# Shaping a minibinder for a DUF985 protein

An arginine sits on a strand of our target, a DUF985 domain-containing protein, where the starting minibinder meets it with hydrogen bonds, packing and a salt bridge.

Target: MSVALQDMSPYARSIVERLGLETHPEGGWYTRDWQSPHTDEASSRPLSSLIYFLLPEGDASAWHKVDADEVWLWHGPASVKLELGGSDETPESDESKRTVITLGSGITTDQADVTVSGHAVVPAGVWQRTVPGQGDALVSCVVSPGFVFDGFTLEQ

Starting binder: SRERAERIAEAFAEVVRLGFTARELPNIPALGMLSERDLAEARARALGDPGSLASLLEEMVRDRARRFPWRVRDPEAQLDRVLADLERAIERRR

Structure prediction before any mutation:
Amino acid sequence: MSVALQDMSPYARSIVERLGLETHPEGGWYTRDWQSPHTDEASSRPLSSLIYFLLPEGDASAWHKVDADEVWLWHGPASVKLELGGSDETPESDESKRTVITLGSGITTDQADVTVSGHAVVPAGVWQRTVPGQGDALVSCVVSPGFVFDGFTLEQ
Amino acid sequence: SRERAERIAEAFAEVVRLGFTARELPNIPALGMLSERDLAEARARALGDPGSLASLLEEMVRDRARRFPWRVRDPEAQLDRVLADLERAIERRR
């Protein structure tokens, strides 16, 4: 369940109000502000869709997968710890086997205990989630071909 | 214009009568800039009180243009695209 408006910082609440965000089934708050006017002929979906996605402090994206590639683009201010849980029927239960990407400003490429990147790609069919953050984070998410809820699966 | 707003409402109502669900409506490209909540409200309005649909849809598009001016620089052109995309969706479904 998404963090409620009355539980948000004033900053997070102002973002919800300014962008007209609404709760997402996975957690967090989102709105789509664009999708490609061009259609992928094979799927009859837009070539891509784009949302703002807000994760207020203590909120998280629950384990889910989508039937298309998803790009996370980080805007801050808090970092986001994204976990990938493989492509099986359920997400990888062994924390040590998950791929972990920290979305943030301190980009690292080697030798670090934690991978830090400004963006990440989650391949179609891969389980993904975030760890609840200690501050507010705003991202954009691109899904290609364009997002449809029929291709969206939450873990129970 | 009022004529365009009424044509958009008629087209949207026909899209709904043809069986598009709230989750399918974003697949119509020009509707993708409307929120999921707005599309669900517009769909319910088309089914229950279609006489007010024209003003609702126009205000939804104009409100999104105000919130995302970098996305929608010309609301009149966006309304034209909404009409064109709705008409194309009707043709493909029929």

That arginine is the target's R32. All structures here are computed, and every effect reflects a model's assessment of the interface rather than a measurement. Substitutions are always in the binder, and each mutant is built from the current lead, the best design so far.

## W70Y and R71N

The first mutant changes W to Y at position 70 and R to N at 71. In this loop, W70 grazes target R18, D33 and Y52, while R71 salt-bridges D33 and rests against W34. Next to the starting design, the mutant is predicted to bind better, and it becomes the current lead.

Y70 makes no steady contact, while N71 keeps W34 and hydrogen-bonds to D33's side chain and backbone. A compact amide may suit this strand, though neither substitution is tested alone.

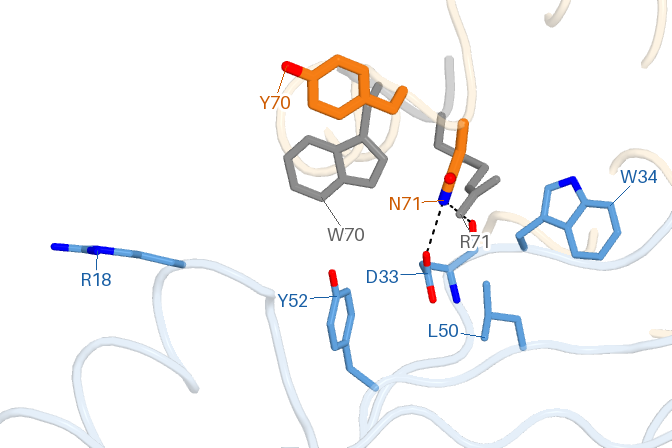
R71N and W70Y, with old side chains gray, new ones orange, and target residues including D33 and W34 blue. Only one of the repeated predictions is pictured each time, with dashes for its possible hydrogen bonds; only those that persist from model to model count as bonds in the text.

## G32Q

G to Q at position 32 alters a loop residue whose backbone hydrogen-bonds to target R32. Against the current lead, the mutant binds more weakly in the model.

The binder shifts, Q32 bonds to the backbone of target F147 instead, and binder P26 and P29 lose their old partners. The original loop shape may depend on glycine's small size or flexibility.

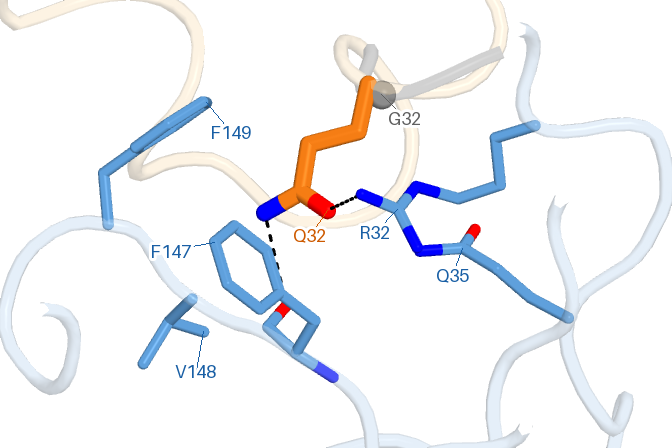
G32Q near target R32 and F147, with the old binder overlaid on the new pose.

## R23F, L34H and R37N

This mutant changes R to F at position 23, L to H at 34 and R to N at 37. R23 salt-bridges target D150, L34 bonds to R32, and R37 engages G20 and E22. The predicted interaction loses much of its strength. No reliable pose emerges, so the cause stays open.

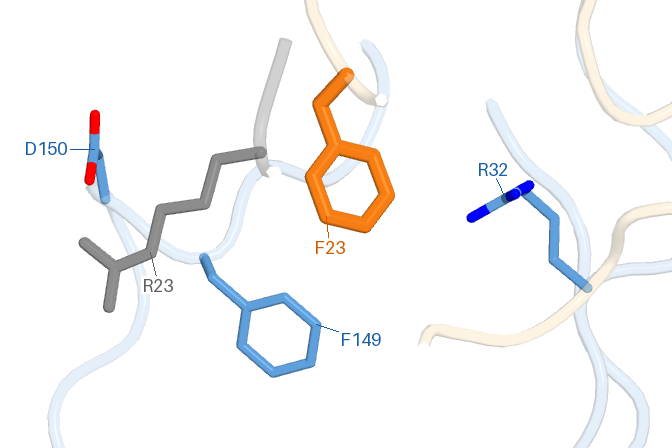
R23F overlaid on the earlier pose, near target F149 and D150.

## I28V and R67E

Here I becomes V at position 28 and R becomes E at 67. I28 brushes target Q35, while helical R67 bonds to the backbone of target E17 and R18. With both substitutions, the binder is expected to hold far less tightly.

Its placement is uncertain, but glutamate cannot donate arginine's hydrogen bonds, which may contribute.

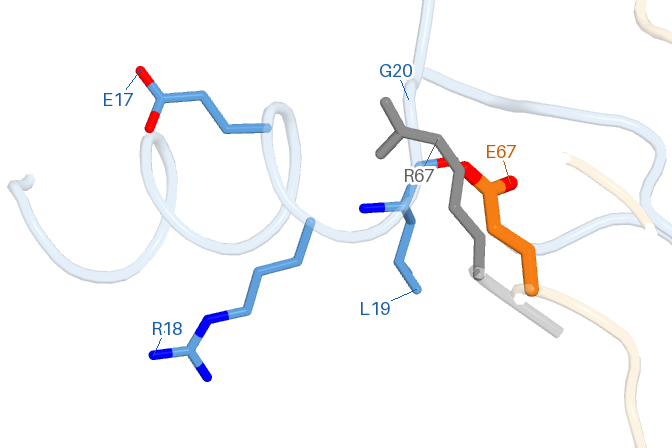
R67E overlaid on the earlier pose, beside target E17 and R18.

## L34P and R64L

L to P at position 34 accompanies R to L at 64. Both original residues hydrogen-bond to target R32, and helical R64 also reaches T31. Predicted affinity falls sharply.

The model finds no dependable arrangement. Proline lacks a backbone NH and leucine a polar side chain, so either could break bonds to the strand.

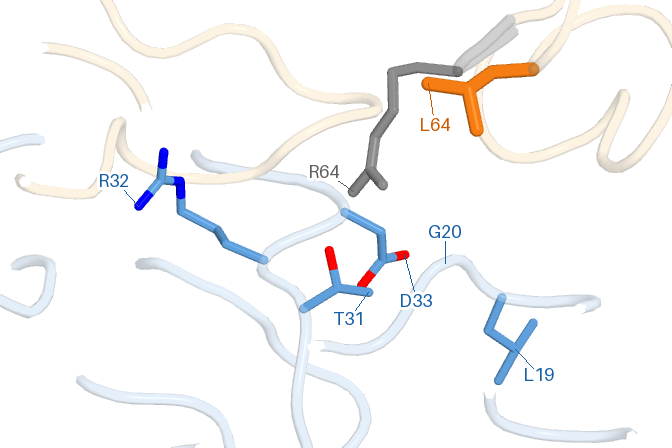
R64L overlaid on the earlier pose, beside target T31 and R32.

## N27D

N to D at position 27 adds charge to a loop residue skimming target P46 and V148. The modelled complex is about equally stable, and the current lead stays. D27 only brushes V148, probably too little contact to matter in this pose.

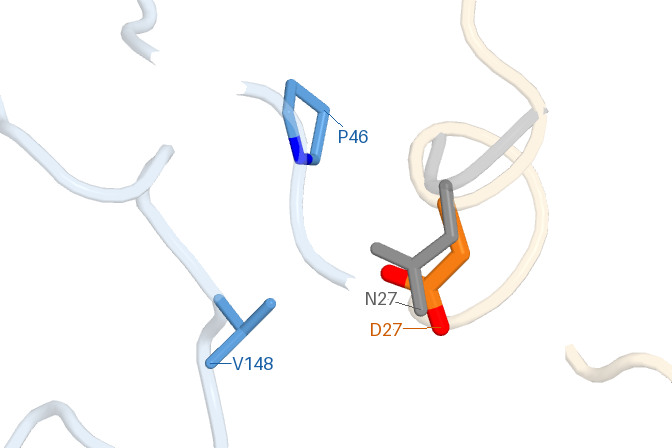
N27D beside target P46 and V148.

## G32K

G to K at position 32 replaces the glycine bonded to target R32. Next to the current lead, this mutant is predicted to bind far worse. It has no trustworthy pose, and like glutamine, lysine may be more than the loop can accommodate.

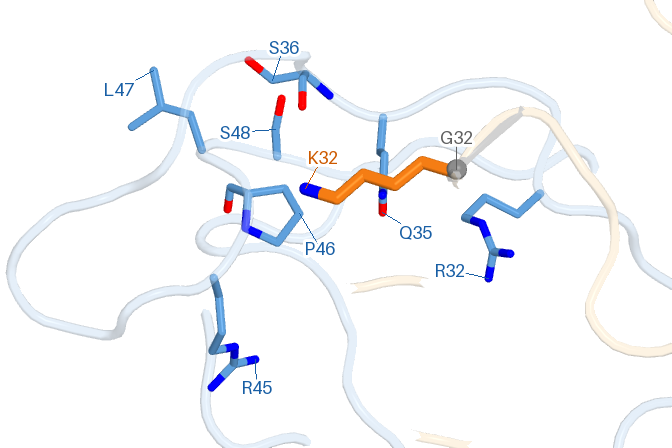
G32K overlaid on the earlier pose, near target R32, Q35 and P46.

## L39G and F68N

L to G at position 39 comes with F to N at 68. Helical L39 grazes target R32, while F68 nestles against L19, T31, D33 and Y52. Computed binding is much weaker, with no clear placement.

Losing the ring could empty that patch, and glycine could loosen the helix.

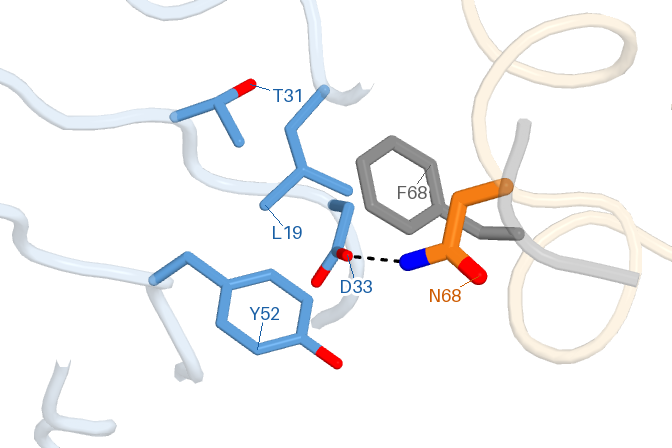
F68N among target L19, T31, D33 and Y52.

## L31I, R37Y and F68L

The substitutions are L to I at position 31, R to Y at 37 and F to L at 68. L31 skims target R32, R37 meets G20 and E22, and F68 covers the Y52 patch. The modelled interaction weakens greatly. Lost aromatic packing is one possible cause, but there is no reliable structure to check.

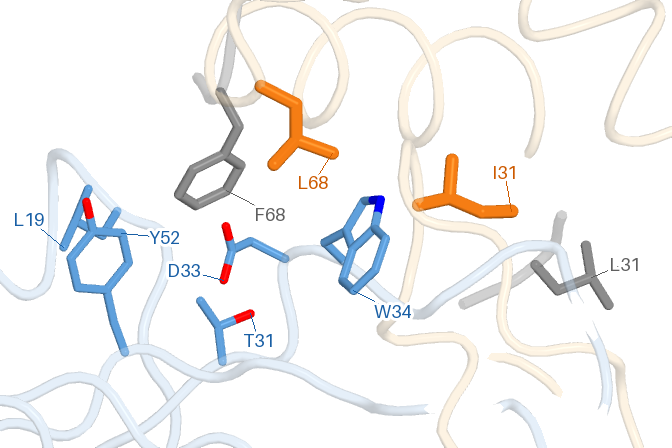
F68L and L31I overlaid on the earlier pose, with target L19, W34 and Y52.

## P26Y, G32E and N71H

Next come P to Y at position 26, G to E at 32 and N to H at 71. P26 contacts target R32 and Q35, G32 bonds to R32, and N71 holds D33 and W34. The binder is predicted to grip far less tightly.

All three newcomers make contacts, with Y26 and E32 both against target R32. However, binder E36 loses its salt bridge there and sits near the like-charged target E22, which may outweigh the added packing.

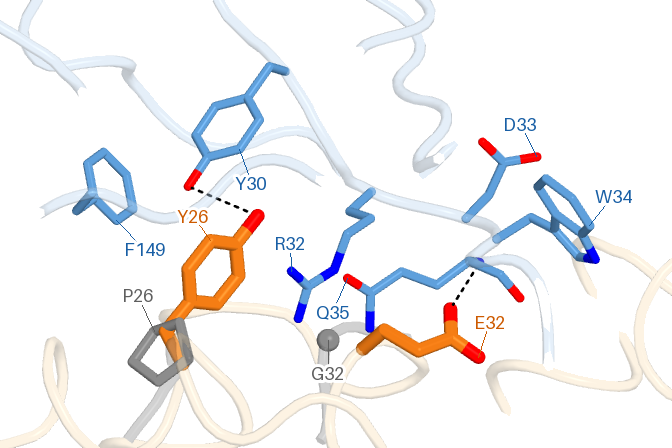
P26Y and G32E near target R32, Q35 and F149, with the old binder overlaid on the new pose.

## R23W, N27D and S35P

This mutant changes R to W at position 23, N to D at 27 and S to P at 35. R23 pairs with target D150, N27 skims P46 and V148, and S35 brushes E22, T31 and R32. Predicted affinity rises, and all three substitutions carry forward.

W23 lies against target P25 and F149. D27 packs against V148 and F149 and bonds to the backbone of F149 and D150, while P35 only grazes E22. Binder P26 also moves onto F149. Since D27 alone made little difference, the gain probably needs at least one companion, perhaps to reseat the loop.

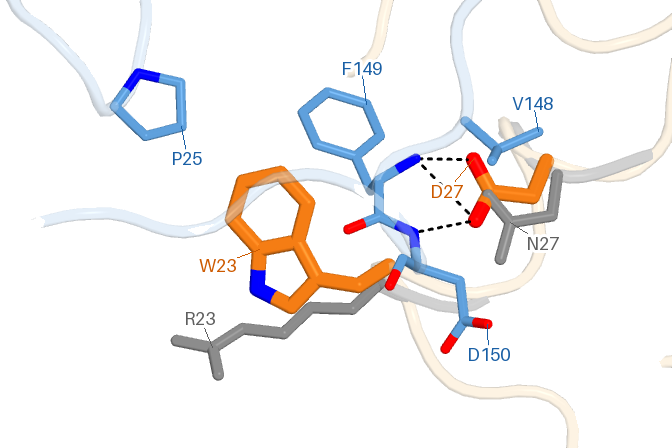
N27D and R23W near target P25, V148, F149 and D150, with the old binder overlaid on the new pose.

## P26A, F68P and N71S

P to A at position 26 joins F to P at 68 and N to S at 71. The originals touch target F149, the Y52 patch, and D33 and W34, respectively. The computed complex is less stable.

A26 still reaches F149, but P68 and S71 make no lasting contact, and binder R67 loses its bonds to the target backbone. That end of the interface seems to let go.

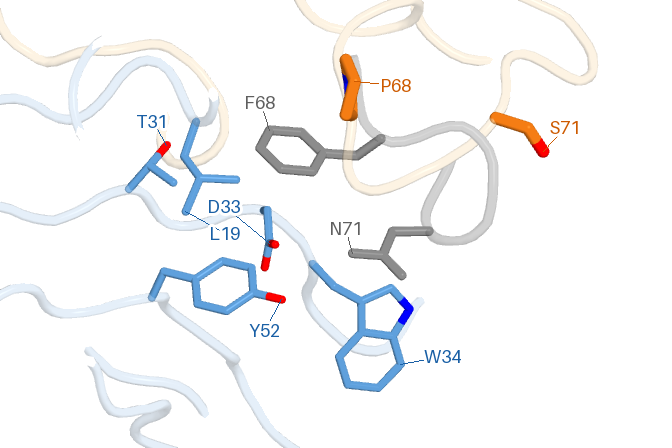
F68P and N71S near target D33, W34 and Y52.

## M33G

M to G at position 33 removes a loop side chain lying against target W34 and Q35. Compared with the current lead, the mutant is predicted to bind far worse.

G33 hardly reaches the strand, and binder P26 and D27 lose contacts with target F149. Methionine likely braces the loop as well as providing packing of its own.

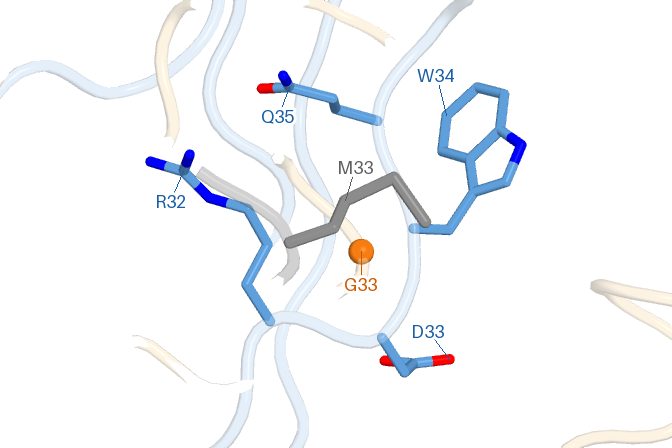
M33G beside target W34 and Q35.

## W23I

W to I at position 23 replaces the ring resting on target P25 and F149. In the model, mutant and current lead bind about the same, so W23 stays. I23 keeps only F149, suggesting that a smaller hydrophobic contact is enough.

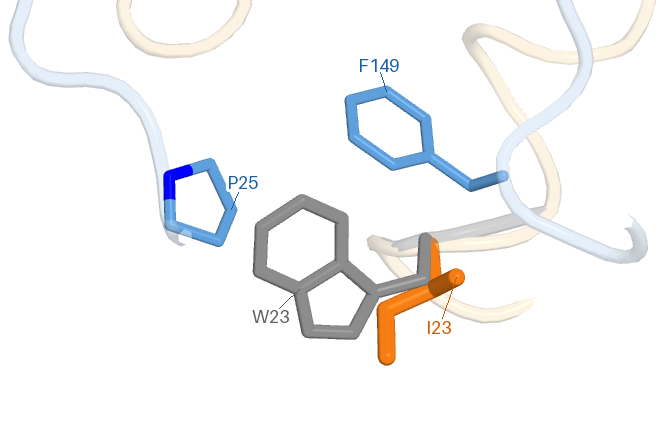
W23I beside target P25 and F149.

## E36Q

E to Q at position 36 neutralizes a helical residue that bonds to target Y30, leans on F149 and sits against the acidic E22. The interaction gains predicted strength, making this mutant the current lead.

Q36 retains just its backbone hydrogen bond to E22. Relief from charge repulsion plausibly outweighs the lost contacts.

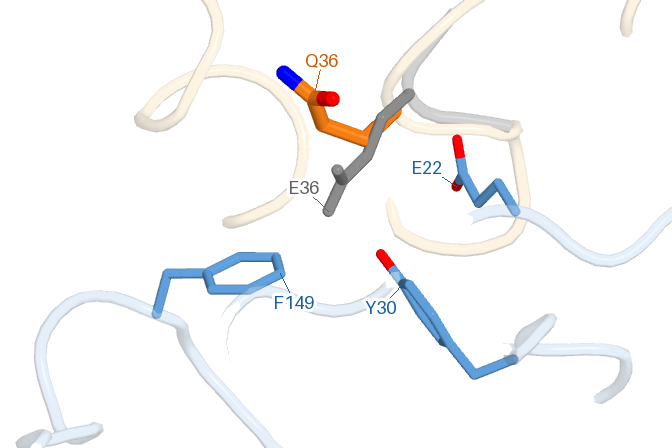
E36Q beside target E22, Y30 and F149.

## D27V, P29Y and R37Y

Here D becomes V at position 27, P becomes Y at 29 and R becomes Y at 37. D27 holds the target's F149 loop, P29 meets Q35 and P46, and R37 contacts E22. The binder is expected to attach far less tightly.

The pose is unresolved. Valine cannot make aspartate's side-chain hydrogen bonds, but either tyrosine could also be responsible.

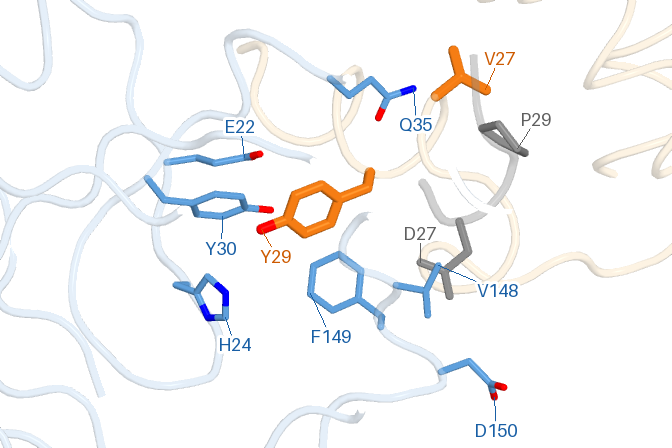
P29Y and D27V overlaid on the earlier pose, near target Q35, F149 and D150.

## P29M and F68L

P to M at position 29, beside target Q35 and P46, accompanies F to L at 68, on the Y52 patch. Computed affinity drops steeply.

M29 preserves proline's contacts, whereas L68 keeps only target D33, and binder G32, R67 and N71 lose hydrogen bonds. The missing ring is the likelier cause, though it is not tested alone.

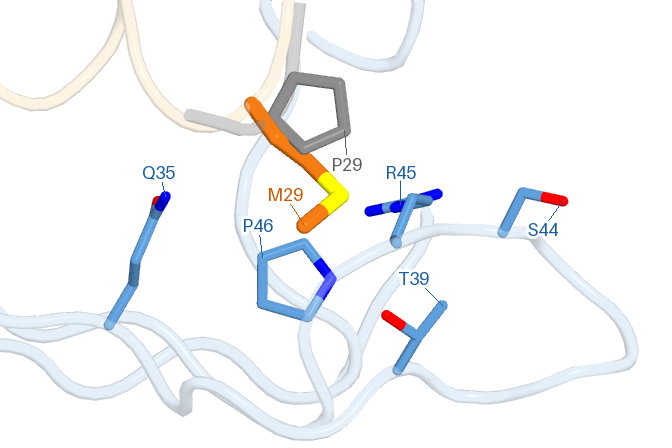
P29M near target Q35 and P46.

## G32S, P35S and N71R

This mutant changes G to S at position 32, P to S at 35 and N to R at 71. G32 bonds to target R32, P35 grazes E22, and N71 engages D33 and W34. The predicted complex is far less stable, with no convincing pose.

S35 and R71 both occur in the starting design, so suspicion falls on replacing glycine, without proof.

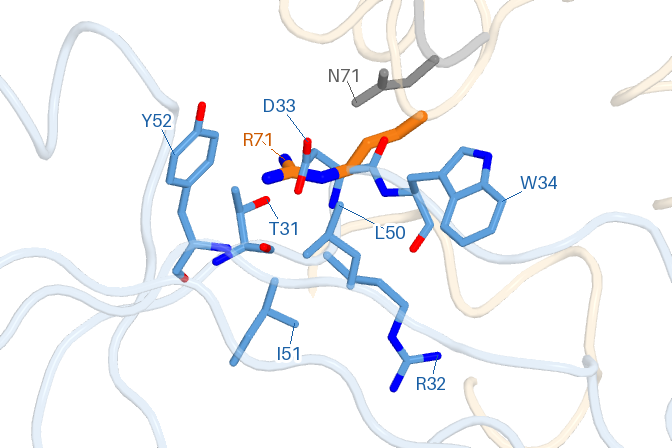
N71R overlaid on the earlier pose, beside target D33 and W34.

## What this target wants

The best design carries R23W, N27D, S35P, E36Q, W70Y and R71N. It is predicted to bind far better than the start, with a confidently modelled interface.

Final binder: SRERAERIAEAFAEVVRLGFTAWELPDIPALGMLPQRDLAEARARALGDPGSLASLLEEMVRDRARRFPYNVRDPEAQLDRVLADLERAIERRR

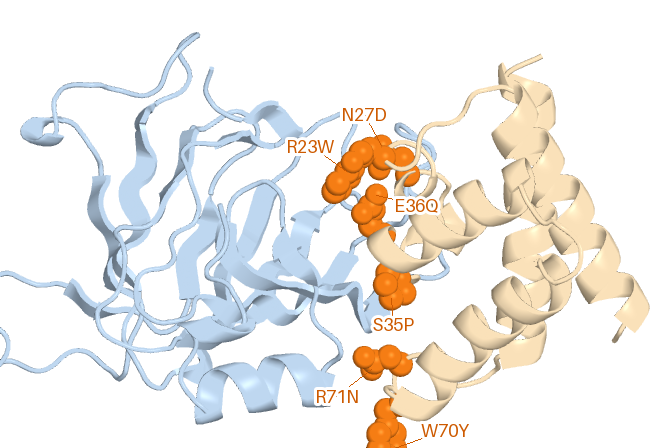
The final complex, with the target pale blue, the binder pale orange and side chains that differ from the start as orange spheres.

Along the target strand around R32, the predictions favor glycine at binder position 32 and methionine's packing at 33. Near target E22, they prefer neutral glutamine to glutamate at 36. Against target F149, either tryptophan or isoleucine serves at 23. Single substitutions support each of these preferences.

Combined substitutions suggest the rest less firmly: an aromatic ring at 68 against target L19 and Y52, hydrogen-bonding arginines at 64 and 67, a small amide at 71 for target D33, and aspartate at 27 for the F149 loop's backbone. The predictions argue against adding a side chain at 32, stripping bulk from 33 or 68, or placing negative charge beside target E22.